A binder for this site on bacterial 2'-deoxynucleoside 5'-phosphate N-hydrolase 1 has to cover a largely helical surface of nonpolar side chains and exposed backbone while accommodating the charged and hydroxyl groups around it. All structures and effects on binding described here are computed with a model, not measured.

Target sequence: MKIYIAHSRNFDFQKELYNPIKNSPIGKEHTFIFPHEESGESFGSKELFKKGCDLIIAEVSHPSTSLGIELGWADMLNVPIACIYRKNSKISGSLKAVTKTFLEYSDTEDLINKIGEAILKPF

Starting 63-residue minibinder: SLAIIEKYYKKYSKYGDDPDLVLGLVFARVSEALRQENGMSEDEESLQKLFSEVVDFFEENWN

A model of the two together, with the target as the first chain:
């Protein structure tokens, strides 16, 4: 599957999100797109979603306008969205307008389990 | 364009949430509506101008 990892830049996403995925079995079993690994903000994600992205996994614990833009485009283009969030995070209710799938994680191992769960969900 | 901004503002703001995320959702839907309806350019200058208009709307209407 081709999976886009949507998230804000307001946390250490390399350590907390990218590296755990890359070091896991699921990181080797699917094609993950890590949008902030090479460069900053990009409006090019809209074109990527048009070309065929199978799933968007959105880390929503750290809201931002750029995350909102990407999720708005994904919803408009009917790309499936699964939101993941850290235990005790305050989650924006507006996300209910773009997805029904919300998966809470408590630590790095649980993060990987919830990403695996999102990948297996029927959309 | 003000009517289109208001339409999507009402759609996403009713949950009483984080304004930063809602701003992004509104901007994304408004930009596509204007592209389809008015042929708005998707270049950086045009998008930045629209973004400023949406921000101004939020400053006047959020809480």
């Amino acid at each position: 599957m081709k999976i886009y990892i949507a998230h804000s830049r307001n946390f250490d996403f390399q350590k907390e999100l990218y590296n755990p995925i890359k070091n896991s079995p699921i990181g080797k079993e699917h094609t993950f797109i890590f949008p902030h690994e090479e460069s900053g903000e990009s409006f090019g994600s809209k074109e990527l979603f048009k070309k065929g992205c199978d799933l968007i996994i959105a880390e929503v614990s750290h809201p931002s306008t750029s995350l909102g833009i990407e999720l708005g485009w994904a919803d408009m283009l009917n790309v499936p969205i699964a939101c993941i969030y850290r235990k005790n995070s305050k989650i924006s209710g507006s996300l209910k307008a773009v997805t029904k799938t919300f998966l809470e994680y408590s630590d790095t191992e649980d993060l990987i389990n919830k990403i695996g769960e999102a990948i297996l969900k029927p959309f | 364009s003000l009517a289109i901004i208001e339409k999507y503002y009402k759609k996403y703001s009713k949950y009483g949430d984080d304004p930063d995320l809602v701003l992004g959702l509104v901007f994304a839907r408004v930009s596509e509506a204007l592209r389809q309806e008015n042929g708005m350019s998707e270049d950086e200058e045009s998008l930045q101008k629209l973004f400023s208009e949406v921000v101004d709307f939020f400053e006047e209407n959020w809480n």

The binder's second helix lies across target Thr65, Gly68, Ile69, Gly72 and Met76, while its first helix and the following loop reach target Gly93, Ser94 and Ala97. All mutations are in the binder. Each variant is made from and compared with the reference, the best design so far.

## Variant 1: A28S

A28S ranks about level with the starting design. In helix 2, serine keeps alanine's contacts with target Ile69, Gly72 and Trp73 and adds a hydrogen bond to the Ile69 backbone. The cost of burying a hydroxyl may cancel that gain, and alanine stays.

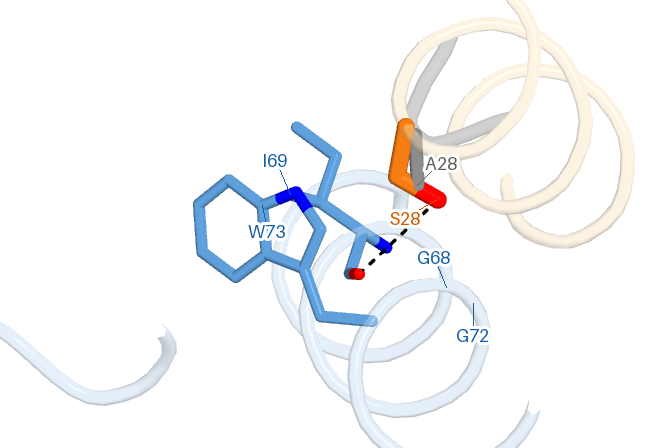
A28S beside target Gly68, Ile69, Gly72 and Trp73, with the old side chain gray, the new one orange and target residues blue. Throughout, dashed lines are the polar contacts of just the one model drawn; only those that persist from model to model count as bonds in the text.

## Variant 2: D18N, A28G, Q36R

Together, D18N, A28G and Q36R are predicted to stabilize the complex greatly, and this variant becomes the reference. Loop residue 18 still rests on target Pro63, Gly28 only grazes the surface that alanine covered, and Arg36 reaches target Met76, where glutamine had no steady partner. Binder Lys11 and Tyr12 also gain polar bonds to target Asp75. Glycine may let the helices settle closer, but no single mutation can be credited.

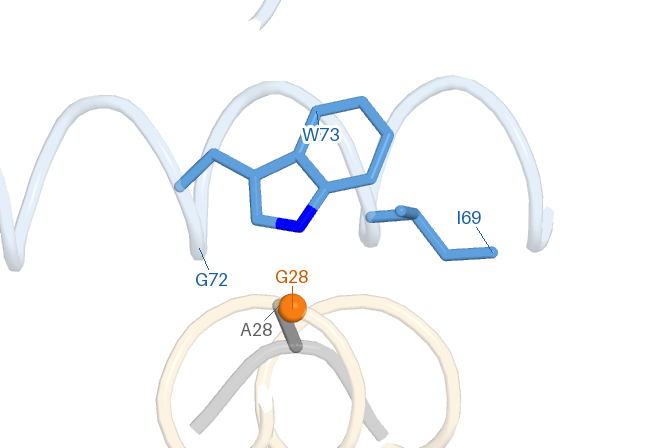
A28G opposite target Ile69, Gly72 and Trp73.

## Variant 3: R29K

R29K leaves the ranking essentially unchanged and is not kept. Lysine reproduces arginine's salt bridge from helix 2 to target Asp75 and its packing against Gly72 and Met76, as suits a conservative exchange, although binder Lys11 and Tyr12 lose their bonds to Asp75.

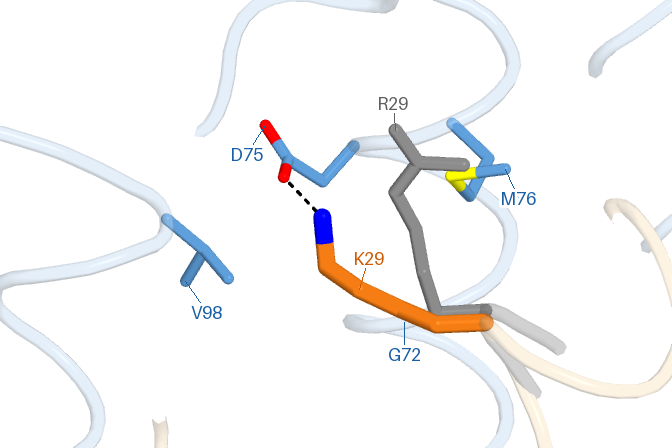
R29K near target Gly72, Asp75 and Met76.

## Variant 4: K11W, Y15N, L25Y

The combination of K11W, Y15N and L25Y is expected to hurt binding. Trp11 in helix 1 gives up the salt bridge to target Asp75, while Asn15 stays against target Gly93. Tyr25 retains leucine's contacts with target Gly68 and Leu71 and adds a hydrogen bond to Ser94. The lost charge pair may outweigh this new bond.

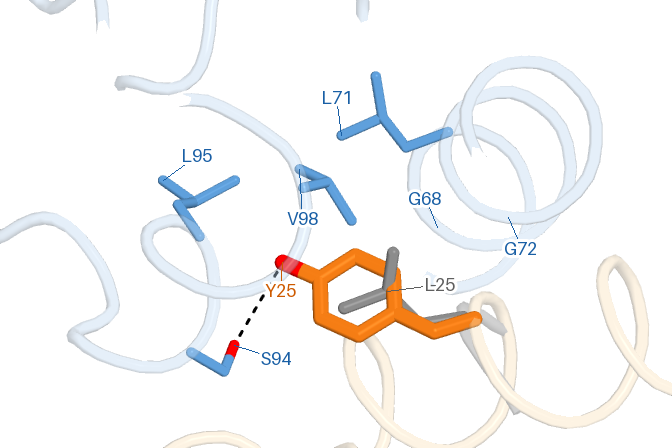
L25Y among target Gly68, Leu71, Ser94 and Leu95.

## Variant 5: N18R, L23F, G28Y

With N18R, L23F and G28Y, the design ranks far lower. The original residues face target Pro63, Thr65 and the patch around Gly72, respectively, but the variant cannot be placed reliably, so its contacts are unknown. Crowding by a ring at position 28 is one plausible cause.

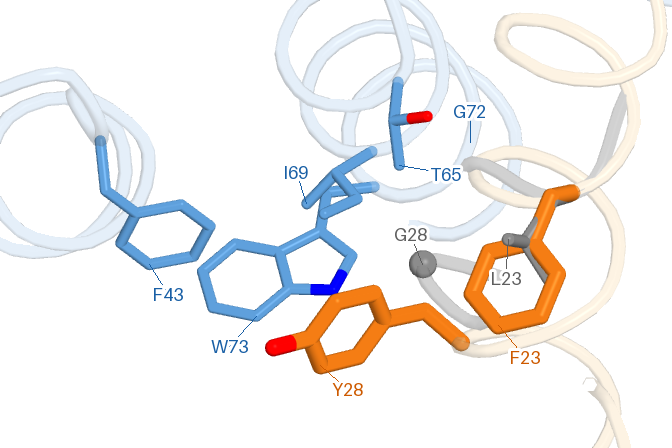
G28Y and L23F with target Phe43, Thr65, Ile69, Gly72 and Trp73.

## Variant 6: L23P

L23P is predicted to destabilize the complex. Leucine lies against target Thr65, whereas proline finds no lasting partner. Proline also lacks the amide hydrogen used in helical bonding, so it may disturb the early part of helix 2 as well as removing a contact.

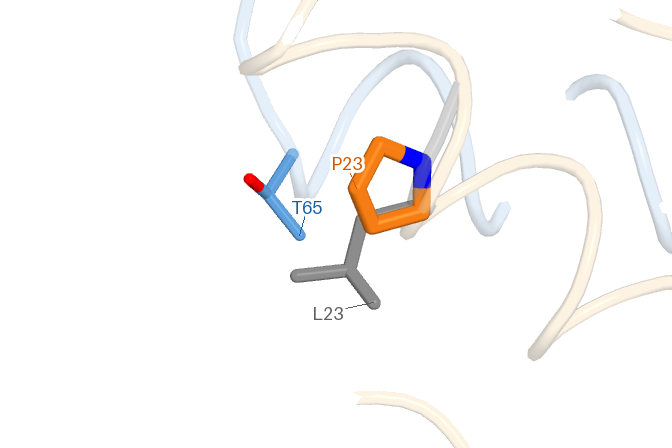
L23P next to target Thr65.

## Variant 7: D20Y, L21Y, L25Y

Introducing D20Y, L21Y and L25Y is expected to hurt severely. In the reference, the Asp20 backbone bonds to target Thr65, Leu21 meets target Leu67 and Leu95, and Leu25 covers target Gly68 and Leu71. No dependable arrangement emerges for the variant, perhaps because this stretch of helix 2 cannot accommodate three aromatic rings at once.

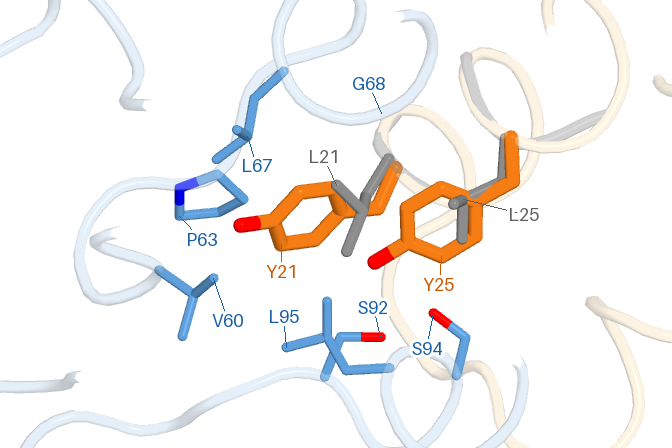
L21Y and L25Y with target Leu67, Gly68, Ser94 and Leu95.

## Variant 8: D17S

D17S is expected neither to help nor to hurt, and aspartate is retained. This loop position trades a salt bridge with target Lys90 for hydrogen bonds to target Ser92 and the Gly93 backbone. The two sets of polar interactions appear to be of similar value.

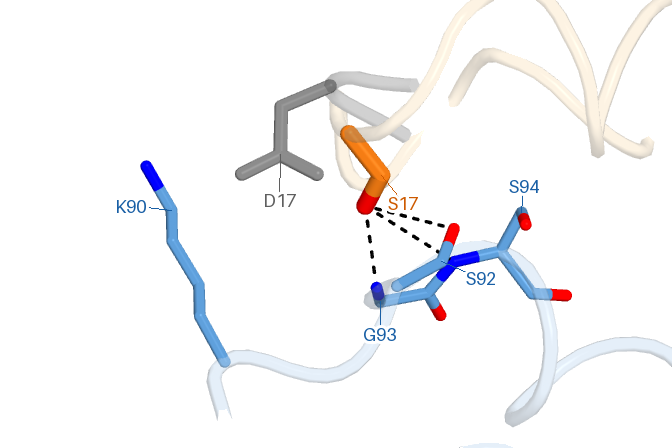
D17S near target Lys90, Ser92, Gly93 and Ser94.

## Variant 9: Y12L, V22Y, G28L

The variant carrying Y12L, V22Y and G28L ranks far worse. Its position on the target is uncertain, so any explanation rests on the reference. Leucine cannot replace the side-chain hydrogen bond from binder Tyr12 to target Asp75. Tyr22 adds bulk near target Ser94, and Leu28 probably crowds the target helix around Gly72.

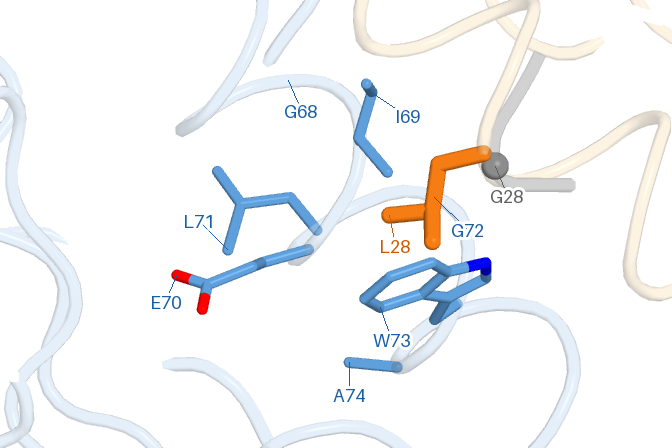
G28L, with the variant laid onto the reference pose, beside target residues Gly68 through Ala74.

## Variant 10: R29A, E32A, E42D

Combining R29A, E32A and E42D makes no appreciable difference to the ranking, and the reference stands. The two alanines in helix 2 give up salt bridges to target Asp75 and Lys46, respectively, but both still touch target Met76. In the loop, Asp42 pairs with target Lys46 but no longer with Lys50. A neutral total can mean either small effects or opposing ones.

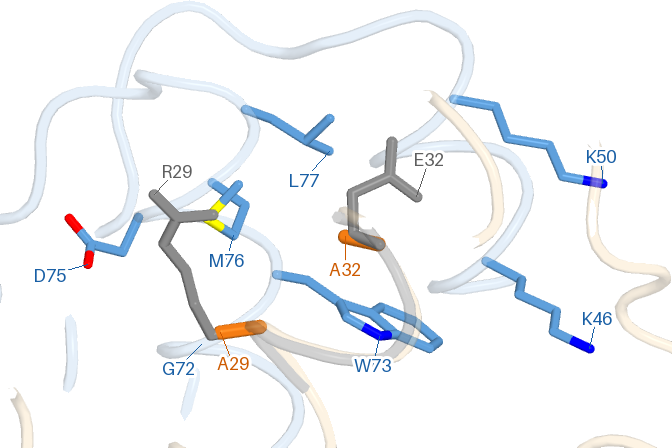
R29A and E32A facing target Lys46, Trp73, Asp75 and Met76.

## Variant 11: R29A

R29A alone ranks far higher and gives the new reference. Arginine's salt bridge to target Asp75 and its contact with Gly72 disappear, leaving alanine against target Met76. Elsewhere, binder Tyr8 reaches Met76, the Gly28 backbone bonds to target Trp73, and binder Phe51 meets target Thr65. Removing the long side chain seems to allow a fit worth more than the salt bridge. By comparison, E32A and E42D together appear to have cancelled this benefit in variant 10.

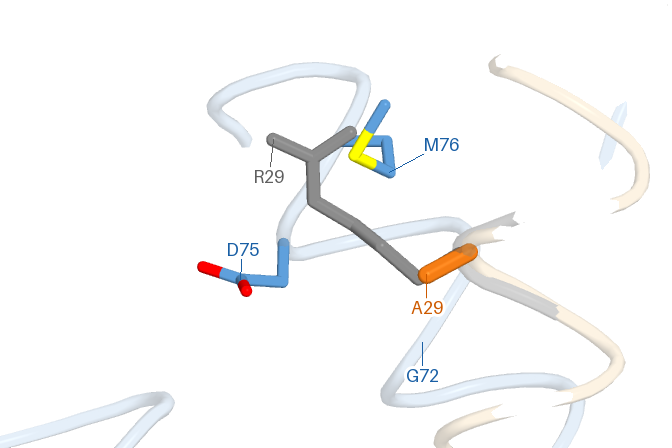
R29A beside target Gly72, Asp75 and Met76.

## Variant 12: L21M

L21M ranks on a par with the reference and is not adopted. Methionine keeps the contact with target Leu67 and exchanges Leu95 for Pro63 and Ser92. A flexible nonpolar side chain of similar size apparently serves as well as leucine.

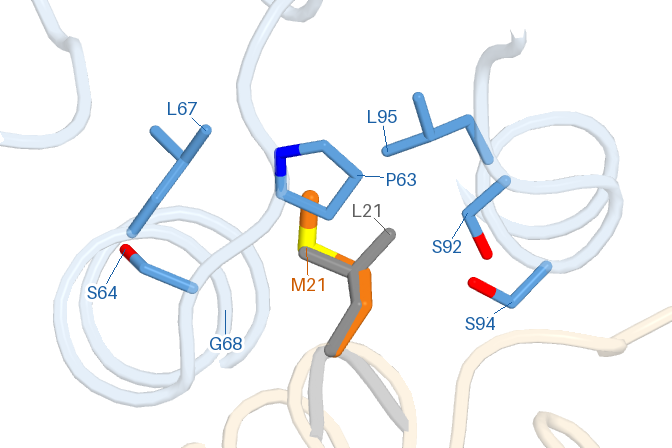
L21M among target Pro63, Leu67, Ser92 and Leu95.

## Variant 13: E32L

E32L is expected to hurt binding. Leucine preserves packing against target Met76 and Leu77 and adds Trp73, but it cannot form glutamate's salt bridge with target Lys46. Charge pairing seems more useful here than added nonpolar surface, which is also consistent with variant 10.

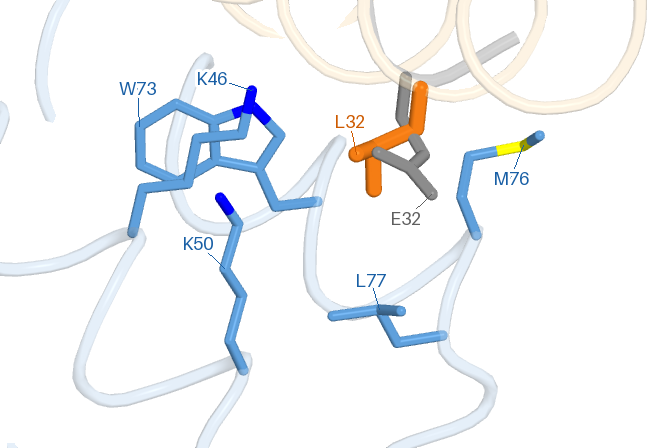
E32L near target Lys46, Trp73, Met76 and Leu77.

## Variant 14: G28Y

G28Y is predicted to destabilize the complex strongly. The ring touches target Ile69 and Trp73, but the backbone bond from position 28 to Trp73 is lost, as are the bonds from binder Gly24 to Ile69 and binder Ser31 to Trp73. Tyrosine probably wedges the helices apart. This isolated mutation supports bulk at position 28 as a cause in variants 5 and 9.

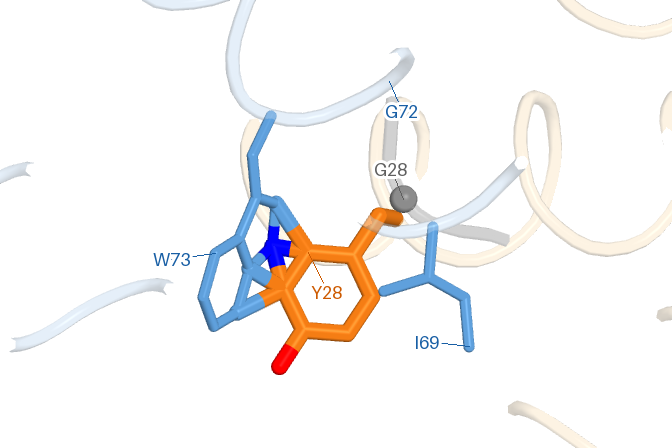
G28Y opposite target Ile69, Gly72 and Trp73.

## Variant 15: A29V, R36K, F51Y

A29V, R36K and F51Y jointly rank lower than the reference. Val29 adds a contact with target Gly72. Lys36 keeps the hydrogen bond to the target Met76 backbone but loses arginine's packing there, and Tyr51 in helix 3 only brushes target Thr65. Looser packing at several points may be responsible, though the individual effects are unresolved.

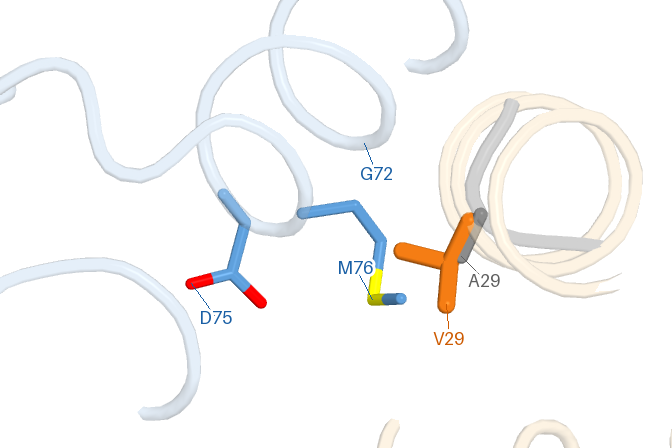
A29V beside target Gly72, Asp75 and Met76.

## Variant 16: L21Y

L21Y ranks worse. Tyrosine retains leucine's contacts with target Leu67 and Leu95, adds Pro63 and Ser92, and bonds to the target Val60 backbone. Binder Tyr12 loses its backbone bond to target Ser94, but that also happens with the neutral L21M. The contacts therefore do not explain the result.

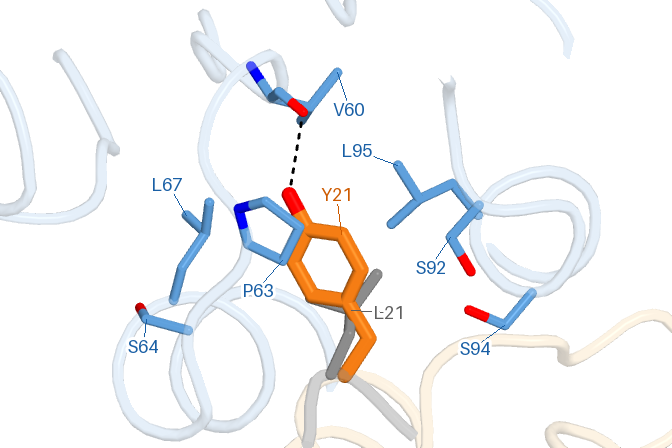
L21Y among target Val60, Pro63, Leu67, Ser92 and Leu95.

## Variant 17: E32L, R35L, R36F

The set E32L, R35L and R36F is predicted to destabilize the complex. Leu32 gains nonpolar contacts but loses the salt bridge to target Lys46. Leu35 removes a positive charge near target Lys46 and Lys50 without finding a partner, and Phe36 gives up arginine's hold on target Met76. This end of helix 2 appears to benefit from polar interactions, in keeping with E32L alone.

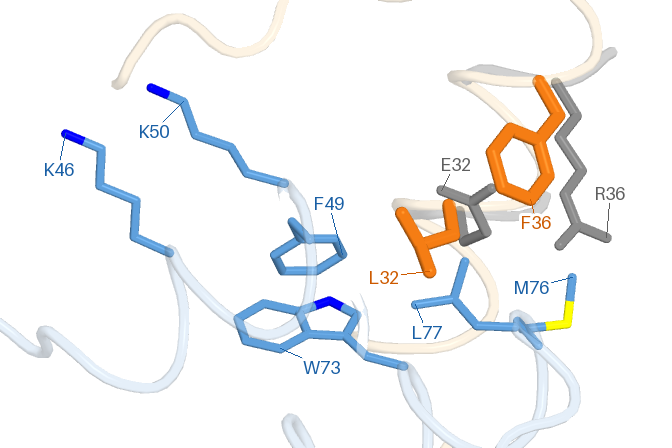
E32L and R36F with target Lys46, Phe49, Trp73, Met76 and Leu77.

## Variant 18: N18F

N18F has little predicted effect on stability and is not carried forward. Asparagine contacts target Pro63, and phenylalanine extends to target Lys90, Ile91 and Ser92 as well. Broader contact from this loop evidently does not ensure a higher rank.

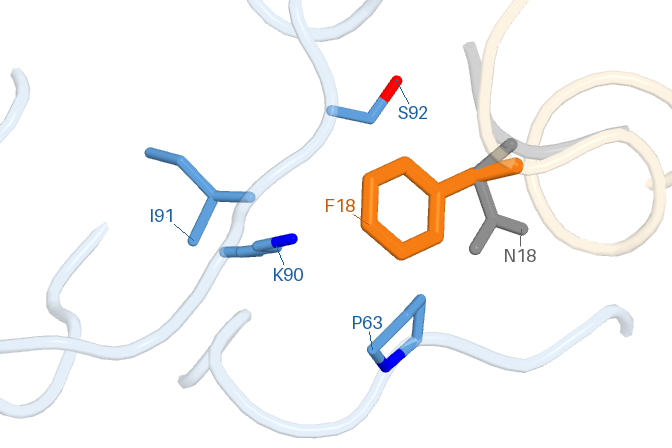
N18F near target Pro63, Lys90, Ile91 and Ser92.

## Variant 19: D17N, V22S, R35D

Taken together, D17N, V22S and R35D are expected to hurt. Asn17 remains in only light contact, Ser22 gains a hydrogen bond to target Ser94, and Asp35 replaces repulsion with salt bridges to target Lys46 and Lys50. However, binder Glu42 loses Lys50, and binder Lys11 and Leu23 lose their packing against target Ala97 and Thr65. The new acid may simply compete with Glu42, but the cause is not isolated.

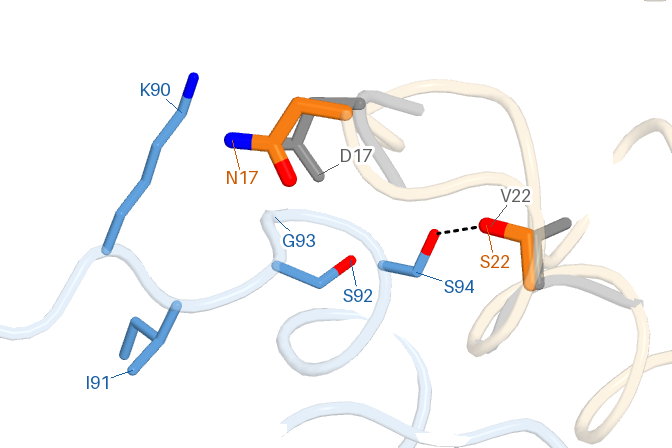
D17N and V22S alongside target Lys90 through Ser94.

## The resulting design and the site's preferences

The best design overall is variant 11, which carries D18N, A28G, R29A and Q36R and ranks far better than the start.

Final sequence: SLAIIEKYYKKYSKYGDNPDLVLGLVFGAVSEALRRENGMSEDEESLQKLFSEVVDFFEENWN

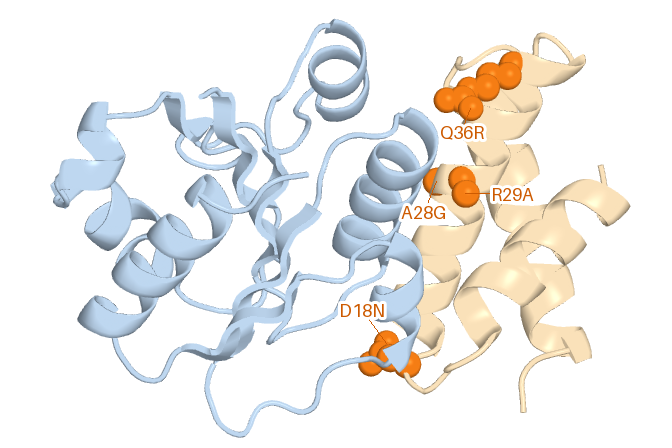
The whole final complex, with the target pale blue, the binder pale orange and side chains that differ from the start as orange spheres.

The predictions favor a binder helix that lies close against the target from Gly68 to Met76, with very small residues at its center. Alanine at binder position 29 gives the only large gain traced to one mutation. Glycine at 28 appears to leave room for the hydrogen bonds from binder Gly24, Gly28 and Ser31 to target Ile69 and Trp73. Nonpolar side chains surround this center: leucine or methionine at 21 against target Leu67, Leu23 and Phe51 against target Thr65, Leu25 against target Leu71, and Phe27 against target Ile69.

At the edges, the predictions favor polar partners. Binder Glu32 pairs with target Lys46, and the best design also keeps Glu42 near target Lys46 and Lys50, Lys11 and Tyr12 on target Asp75, and Arg36 on target Met76, although these four positions are changed only in combinations. Binder loop positions 17 and 18 tolerate the single substitutions tried.

The changes to avoid are bulk at binder position 28 above all, followed by proline at 23, tyrosine at 21 and leucine in place of the acid at 32. An added hydrogen bond, salt bridge or packing contact does not by itself improve predicted binding here, and the close fit of the two helices appears to matter more.